Changes to a nanobody against a toluene dioxygenase ferredoxin

The target is the ferredoxin subunit of the toluene 1,2-dioxygenase system from Actinomycetes.

Target sequence: MALQIACTTDDLGPEEAKLVELVGAAGTVPVAVVRDADGEFHAISDVCSHGAVSLSDGEVEGCLVECWLHGSQFDLRTGRPLQLPAIKPVPVYPVSVEDGNVLVDVDATVAVAS

Starting nanobody, numbered sequentially along the chain: QVQLVESGGGLVQTGDSLRLSCAASGRAFSRLNMGWFRQAPGKERELVAAINRKGKITYYADFAKGRFTISRDNAKNMLYLRMSSLKPEDTAVYYCAARERLMADLTGFAYIYWGQGTQVTVSS

Predicted structure:
């Protein structure tokens, strides 16, 4: 389990997201780091499973992020889409917070139902 | 309700530039993600370009990248598509379209408001 510093806790307020490029075993992984309405941090793949756009550019509400292009909403804890679904879940990565740093392991995933 | 009205289409020659406009009326324009679509005879409607509600983030189809520019003016409730280096294959009806953010129940198309379209014809 190879945790990396993605950002600091001060980089994001509630319901904000940012793109961070982290290094995994197979190369650079674009990660959307999201702080939910309760202040908890999440890390998901920044690539919408429908394709082509950055989820960190989307709207965050509660524990959901919305793809700005397609309107699909994803649960930040599971990566599952909430609407009627031609779309697959997005990967969710383990996150921990230590000494004001948000740490992410892009080589592991939190369970994603298929 | 949102009404969308396109203008600026016409007949032009290969290599010309053309600017399409879309005037929006109804609910607040600044809450809408917007896009331009096109449909050539015998082909399916396809996304040309999209822009988020704040106007900061854009998307372009591969055929449009480098030649077309989407922009919006939220103060004037206007969406624009500047098309340059036009080719005969760009001949199509161009549609302005909009979707609302954070919709709880999307039913098949993200874009639910559509204009009537404006014809662009590019001759060789």
């Amino acid at each position: 389990m190879a945790l990396q510093i993605a950002c600091t806790t001060d980089d994001l307020g509630p319901e904000e997201a940012k793109l961070v490029e982290l290094v995994g075993a197979a190369g650079t992984v674009p990660v959307a780091v999201v702080r939910d309405a309760d202040g908890e941090f999440h890390a998901i793949s920044d690539v919408c499973s429908h394709g082509a756009v950055s989820l960190s550019d989307g709207e965050v509400e509660g524990c959901l992020v919305e793809c700005w292009l397609h309107g699909s909403q994803f649960d930040l804890r599971t990566g599952r889409p909430l609407q009627l679904p031609a779309i697959k879940p997005v990967p969710v990565y383990p996150v921990s917070v230590e000494d004001g740093n948000v740490l992410v392991d892009v080589d592991a995933t939190v369970a994603v139902a298929s | 309700q949102v009404q969308l009205v396109e203008s600026g289409g016409g007949l032009v020659q290969t290599g010309d530039s053309l600017r399409l406009s879309c005037a929006a009326s109804g609910r607040a324009f600044s809450r809408l993600n917007m896009g331009w679509f096109r449909q050539a005879p015998g082909k399916e409607r396809e996304l040309v370009a999209a822009i988020n509600r704040k106007g900061k983030i854009t998307y372009y189809a591969d055929f449009a990248k480098g030649r077309f520019t989407i922009s919006r003016d939220n103060a004037k409730n206007m969406l624009y598509l500047r098309m340059s280096s036009l080719k005969p294959e760009d001949t199509a009806v161009y549609y302005c379209a909009a979707r609302e953010r954070l919709m709880a129940d999307l039913t098949g198309f993200a874009y639910i408001y559509w204009g009537q379209g404006t014809q662009v014809t590019v001759s060789s």

All structures and binding effects here are model predictions, and experiments might show something different.

The first mutant is Ile57Met, at a CDR2 residue that rests against target Asp57 and Trp68. The modelled interaction is about as strong as before, so the starting design remains the parent. Methionine touches the same residues, which suggests that either hydrophobic side chain serves here.

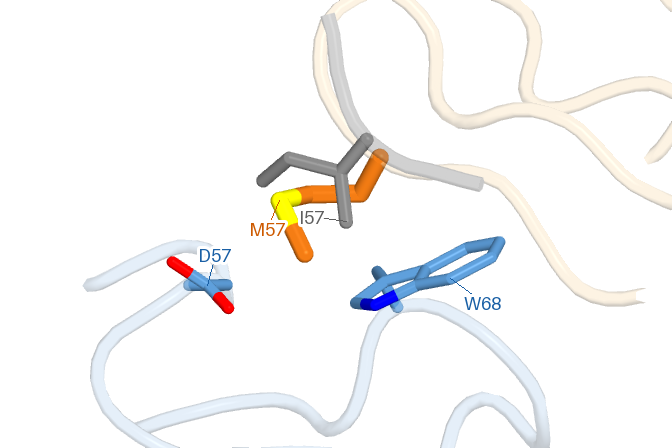
Ile57Met beside target Asp57 and Trp68, with the old side chain gray, the new one orange and target residues blue. These views use one predicted model apiece and draw its polar contacts as dashes; a bond that most other predictions lack is treated as absent in the text.

Ile57His/Thr58Gln/Arg99Glu changes the same isoleucine, a threonine that grazes target Trp68, and a CDR3 arginine that forms a salt bridge with target Glu66 and a hydrogen bond to the Trp68 backbone. The mutant underperforms in silico and is dropped. It has no reliable pose, though repulsion between the new glutamate and target Glu66 is a plausible contributor.

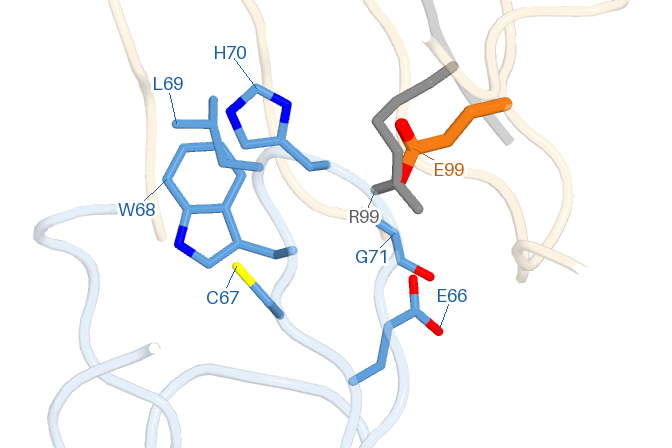
Arg99Glu with the target stretch from Glu66 to Gly71.

In Asn33Tyr/Leu102Ile/Met103Arg, the old leucine lies against target Glu59, Glu61 and Glu66, its backbone hydrogen-bonded to Glu66. The asparagine brushes target Trp68, and the methionine brushes Glu66 and Gln73. This set is expected to reduce affinity and is not kept. No dependable pose emerges to explain why.

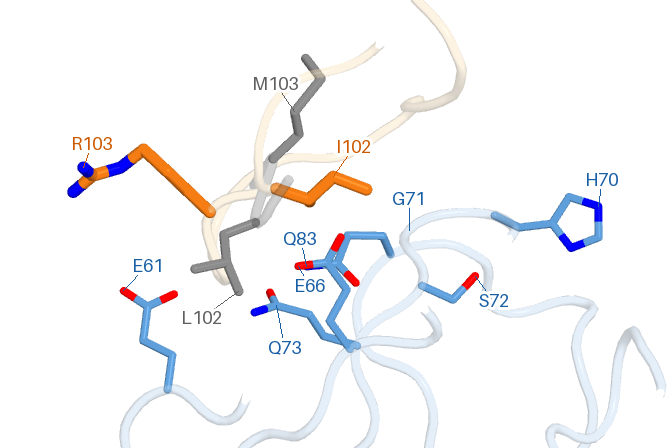
Leu102Ile/Met103Arg near target Glu61, Glu66, Gln73 and Gln83.

Leu102Phe changes only that CDR3 leucine among the target's glutamates. The modelled interaction gets stronger, and the mutant becomes the parent. Phenylalanine retains the leucine's contacts and also reaches target Val60, Leu64 and Gln73, while binder Tyr111 gains a hydrogen bond to the target Leu69 backbone. The larger ring probably covers nonpolar surface that leucine leaves open.

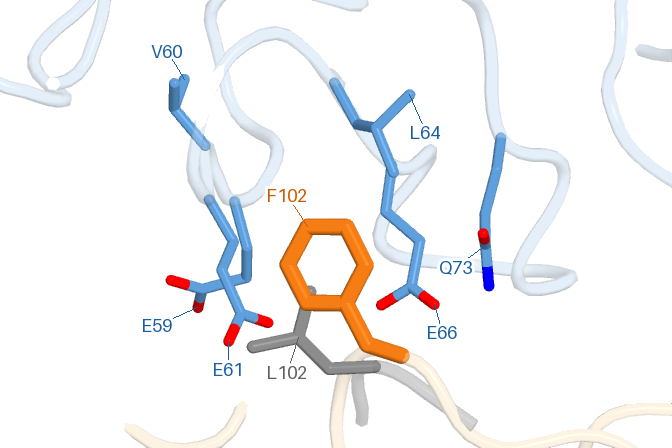
Leu102Phe among target Glu59, Val60, Glu61, Leu64, Glu66 and Gln73.

Ala50Pro/Arg53Gln/Tyr111Arg replaces an alanine against target Trp68, an arginine salt-bridged to target Glu59, and the tyrosine bonded to the target Leu69 backbone. It comes out far behind in the prediction and is discarded. The binder cannot be placed with confidence. Proline may distort the strand, and glutamine cannot form a salt bridge, but the effects are not separable.

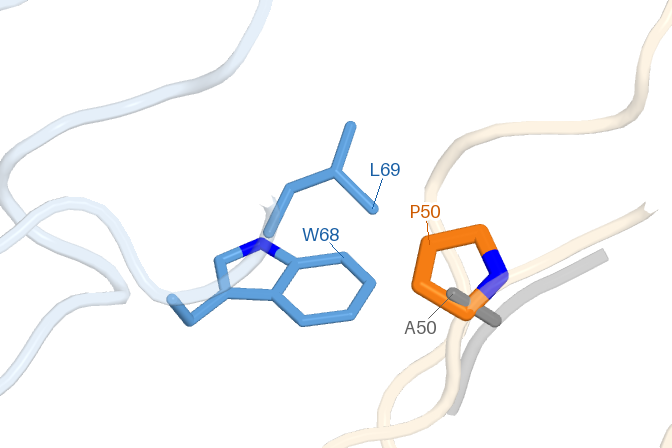
Ala50Pro laid onto the parent's pose, beside target Trp68 and Leu69.

Next is Lys56Ser/Ile57Gly/Arg101Pro. The lysine has no lasting contact, the isoleucine meets target Asp57 and Trp68, and the arginine pairs with target Glu59. The combination is expected to enhance affinity, and all three changes carry forward. Binder Ser56 hydrogen-bonds to target Asp57, and binder Asn52 to that residue's backbone. The proline stays against target Glu59 without a salt bridge. Binder Tyr59 trades target Trp68 for Val53, and binder Tyr111 loses its hydrogen bond. Glycine may let CDR2 approach more closely, while proline may stiffen CDR3.

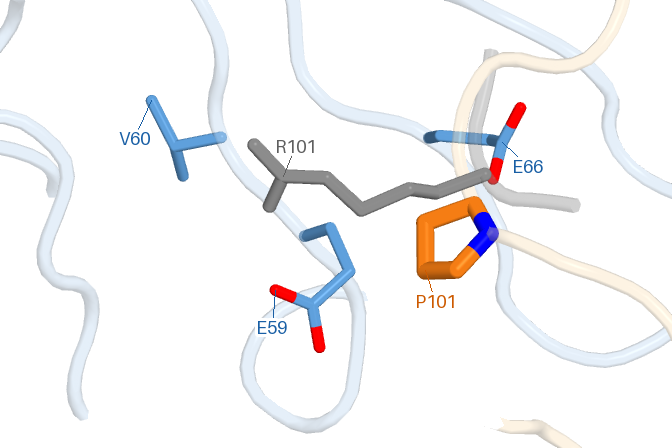
Arg101Pro with target Glu59, Val60 and Glu66.

Phe102Ile/Phe109Leu/Tyr111Glu removes three rings: the first covers the patch around target Glu61 and Glu66, the second meets His70, and the third skims Leu69. Predicted binding is about level, and the parent stays. The pose shifts, with the isoleucine keeping the backbone bond to target Glu66 and touching Gly71. The other two positions lose contact, and binder Arg99 loses its salt bridge. Binder Met103 moves onto target Glu59, Val60 and Glu61, perhaps standing in for the ring.

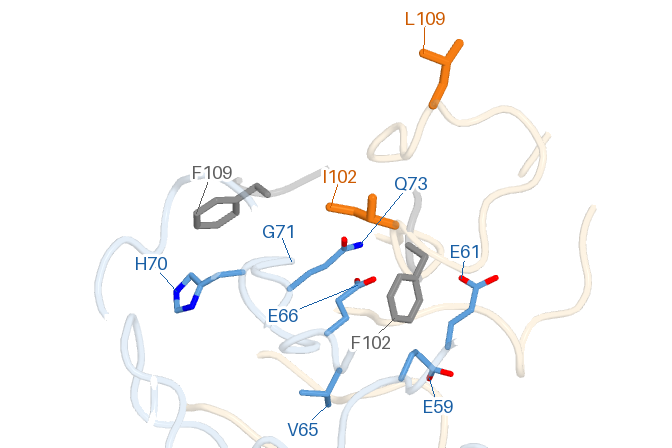
Phe102Ile/Phe109Leu near target Glu59, Glu61, Glu66, His70 and Gly71.

Asn33His/Ala104Asn alters a CDR1 residue at the edge of target Trp68 and a CDR3 residue with no stable contact. It outperforms the parent in silico and replaces it. Histidine lies against target Glu59 and Trp68, the new asparagine only grazes target Gln83, and binder Phe109 leaves target His70. The histidine ring seems the likelier contributor, although neither change is tested alone.

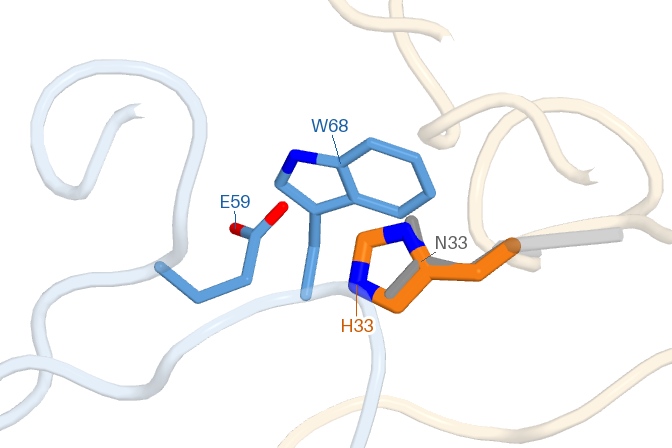
Asn33His beside target Glu59 and Trp68.

In Asn52Ser/Tyr59Phe/Leu106His, the asparagine bonds to the target Asp57 backbone and touches Trp68, the tyrosine meets target Val53, Trp68 and Leu69, and the leucine has no regular partner. The modelled interaction gets weaker, so the parent is retained. Serine keeps only Trp68 and phenylalanine only Leu69. These losses probably outweigh a new hydrogen bond from binder Asn104 to the target Gly71 backbone.

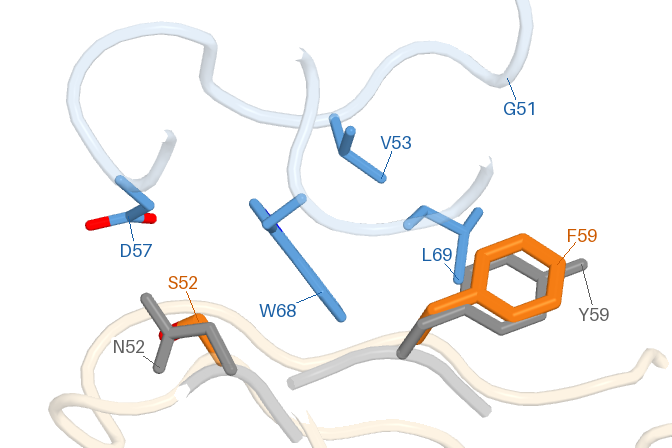
Asn52Ser/Tyr59Phe with target Val53, Asp57, Trp68 and Leu69.

Phe109Gly removes a side chain that no longer holds any target contact. The prediction hardly moves, and the change is not adopted. Glycine just brushes target His70 and Gly71, so the ring appears dispensable in this parent.

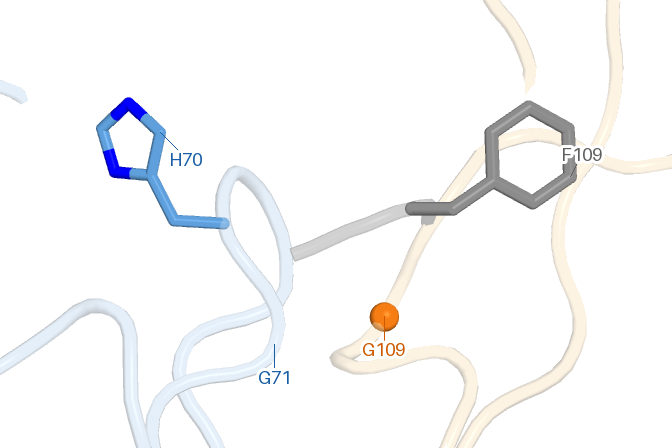
Phe109Gly near target His70 and Gly71, with the parent laid onto the mutant's pose.

Ala50Tyr/Ser56Asn/Gly57Ile enlarges the alanine against target Trp68, the serine bonded to target Asp57, and the glycine lightly touching both. It is expected to reduce affinity sharply and is set aside. There is no trustworthy pose. Crowding near Trp68 is a reasonable guess, more readily from tyrosine than from the isoleucine that earlier parents accommodate.

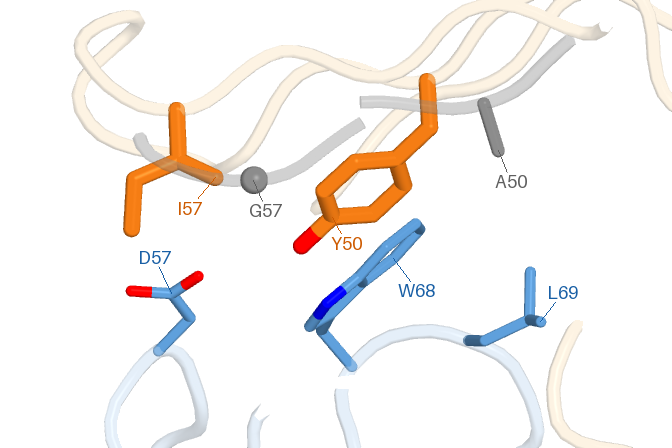
Ala50Tyr/Gly57Ile beside target Asp57, Trp68 and Leu69.

Arg99Met replaces the arginine that hydrogen-bonds to the target Trp68 backbone. Mutant and parent perform alike in silico, and arginine stays. Methionine lies along target Trp68, Leu69 and His70, where nonpolar packing may make up for the lost bond.

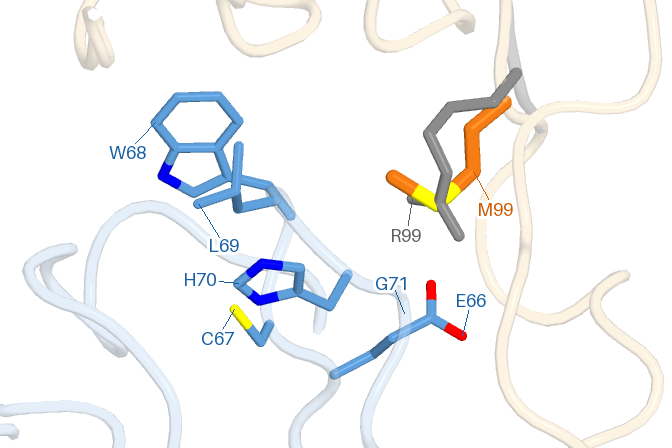
Arg99Met with target residues Glu66 through Gly71.

Arg53Tyr changes the arginine that rests on target Glu59 and pairs with its charge. This mutant comes out behind in the prediction and is dropped. Tyrosine still touches Glu59 and hydrogen-bonds to it, while binder Arg31 picks up a salt bridge there and binder His33 loses its contact with it. A neutral hydrogen bond seems a poor substitute for the charge pair at this position.

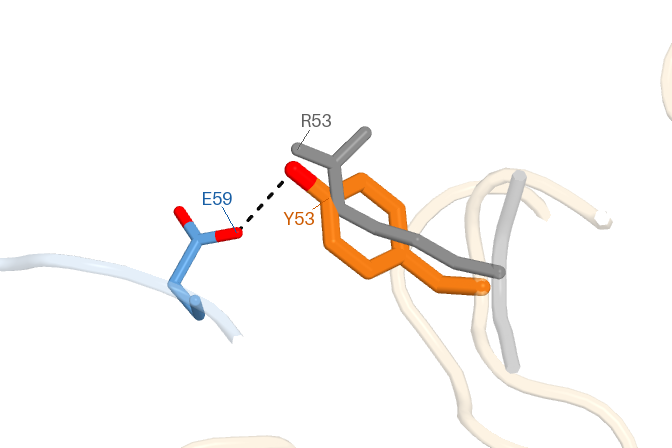
Arg53Tyr beside target Glu59.

Met103Thr/Asp105Ala/Thr107Asp involves a methionine that skims target Glu66 and Gln83 and two residues without persistent contacts. It comes out ahead in the prediction and becomes the parent. In a shifted pose, binder Thr103 and Ala105 form backbone-to-backbone hydrogen bonds with target Gly71 and Leu69 respectively, and the alanine also nestles against Leu69. Binder Asn104 reaches target His70, binder His33 exchanges its packing for a hydrogen bond to target Glu66, and binder Tyr59 leaves target Val53. Smaller, uncharged side chains at 103 and 105 may allow the two backbones to pair.

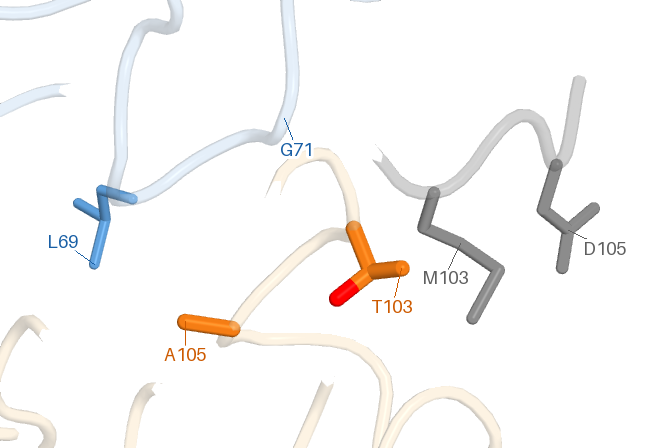
Met103Thr/Asp105Ala with target Leu69 and Gly71.

Pro101Arg/Phe102Asn/Ala105Tyr changes the proline on target Glu59, the ring on target Glu59, Glu61, Glu66 and Gln73, and the alanine bonded to target Leu69. The modelled interaction gets much weaker, and the parent stands. The pose moves and arginine regains its salt bridge to Glu59, but positions 102 and 105 disengage and binder Thr103 loses its bond to target Gly71. The charge pair apparently cannot repay the lost packing and backbone pairing.

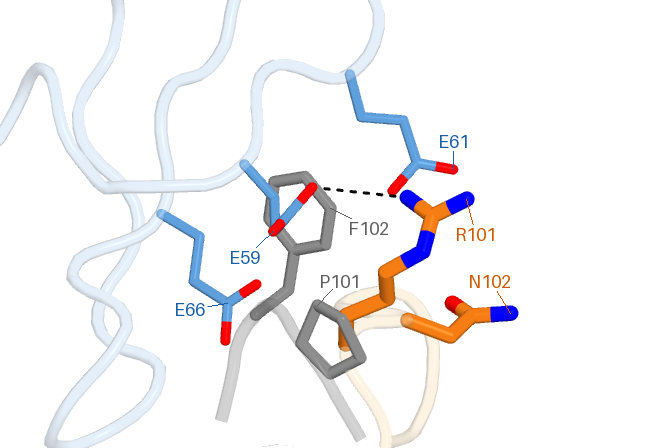
Pro101Arg/Phe102Asn near target Glu59, Glu61 and Glu66, with the parent laid onto the mutant's pose.

In Asn52Gln/Lys54Glu/Thr103Phe, the asparagine contacts target Asp57 and Trp68, the lysine skirts target Ser56 through Glu59, and the threonine pairs with target Gly71. The mutant underperforms badly in silico and is discarded. Glutamine preserves the asparagine's contacts, but glutamate makes no steady contact, phenylalanine loses the backbone bond, and binder Arg53 no longer packs against target Glu59. Both bulk at 103 and negative charge near an acidic surface could contribute.

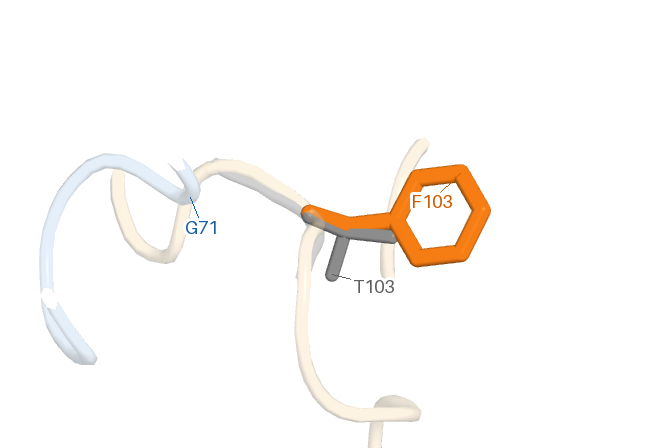
Thr103Phe beside target Gly71.

Gly57Lys/Phe102Tyr replaces the glycine close to target Asp57 and Trp68 and adds a hydroxyl to the ring among the target's glutamates. It is expected to reduce affinity greatly and is not kept. No reliable pose is found, so the cause is uncertain, though lysine may not fit where glycine now sits.

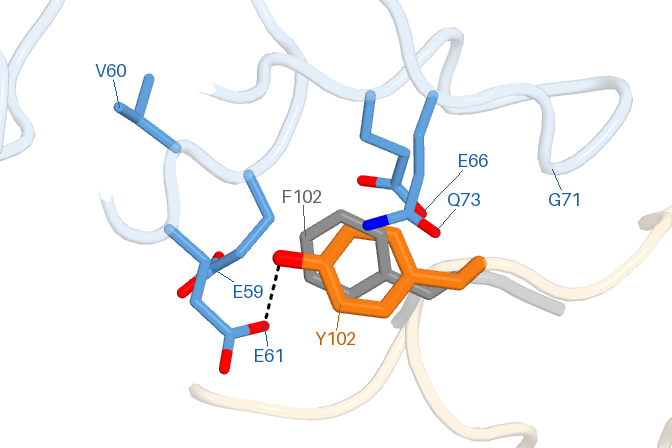
Phe102Tyr among target Glu59, Glu61, Glu66 and Gln73.

Asn52Ser/Pro101Ala/Phe102Tyr combines that ring change with changes to the asparagine bonded to target Asp57 and the proline on target Glu59. The modelled interaction gets weaker, leaving the parent in place. Tyrosine hydrogen-bonds to target Glu61 in place of packing on it, and alanine still touches Glu59. Serine again fails to bond to the target Asp57 backbone, a possible cost shared by both mutants that carry it.

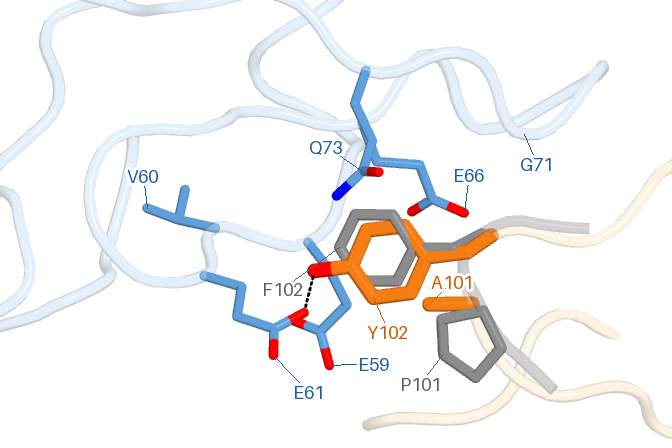
Pro101Ala/Phe102Tyr near target Glu59, Glu61, Glu66 and Gln73.

The best design carries Asn33His/Lys56Ser/Ile57Gly/Arg101Pro/Leu102Phe/Met103Thr/Ala104Asn/Asp105Ala/Thr107Asp. It comes out far ahead of the start in the prediction, with moderate confidence in its interface.

Final sequence: QVQLVESGGGLVQTGDSLRLSCAASGRAFSRLHMGWFRQAPGKERELVAAINRKGSGTYYADFAKGRFTISRDNAKNMLYLRMSSLKPEDTAVYYCAAREPFTNALDGFAYIYWGQGTQVTVSS

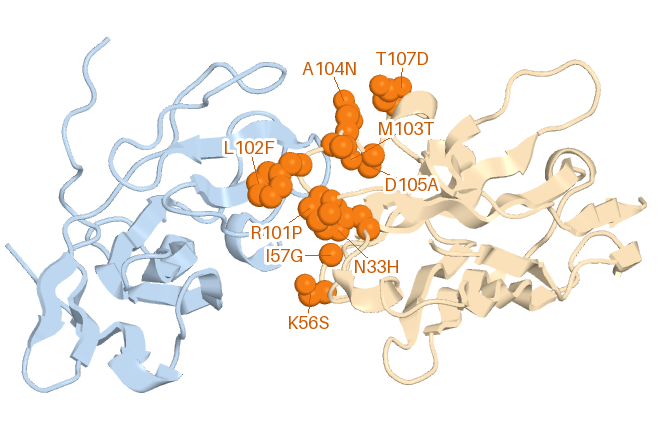
The final complex, with the target pale blue, the binder pale orange and side chains that differ from the start as orange spheres.

The predictions favor a binder that engages both the target's acidic patch (Asp57, Glu59, Glu61 and Glu66) and its Trp68 to Gly71 segment. In CDR3 they favor phenylalanine at 102, the only change that gives a predicted gain on its own, with its ring spread over the patch and its backbone bonded to target Glu66. Compact, neutral residues surround it: Pro101 against target Glu59, Asn104 against His70, and Thr103 and Ala105 pairing with the target backbone. These are supported only as parts of combinations. Binder position 99 accepts arginine or methionine, and 109 needs no ring in the parent tested.

In CDR2 the predictions favor Arg53 for its salt bridge to target Glu59, Asn52 and Ser56 as hydrogen-bond partners for target Asp57, small residues at 50 and 57 near target Trp68, and Tyr59 against target Leu69. In CDR1, His33 offers a hydrogen bond to target Glu66.

The models disfavor trading binder Arg53 for tyrosine. With less certainty, because the changes come in groups, they also disfavor glutamate at 54 or 99, proline or tyrosine at 50, serine at 52, asparagine or tyrosine at 102, and large rings at 103 or 105, where the backbones meet.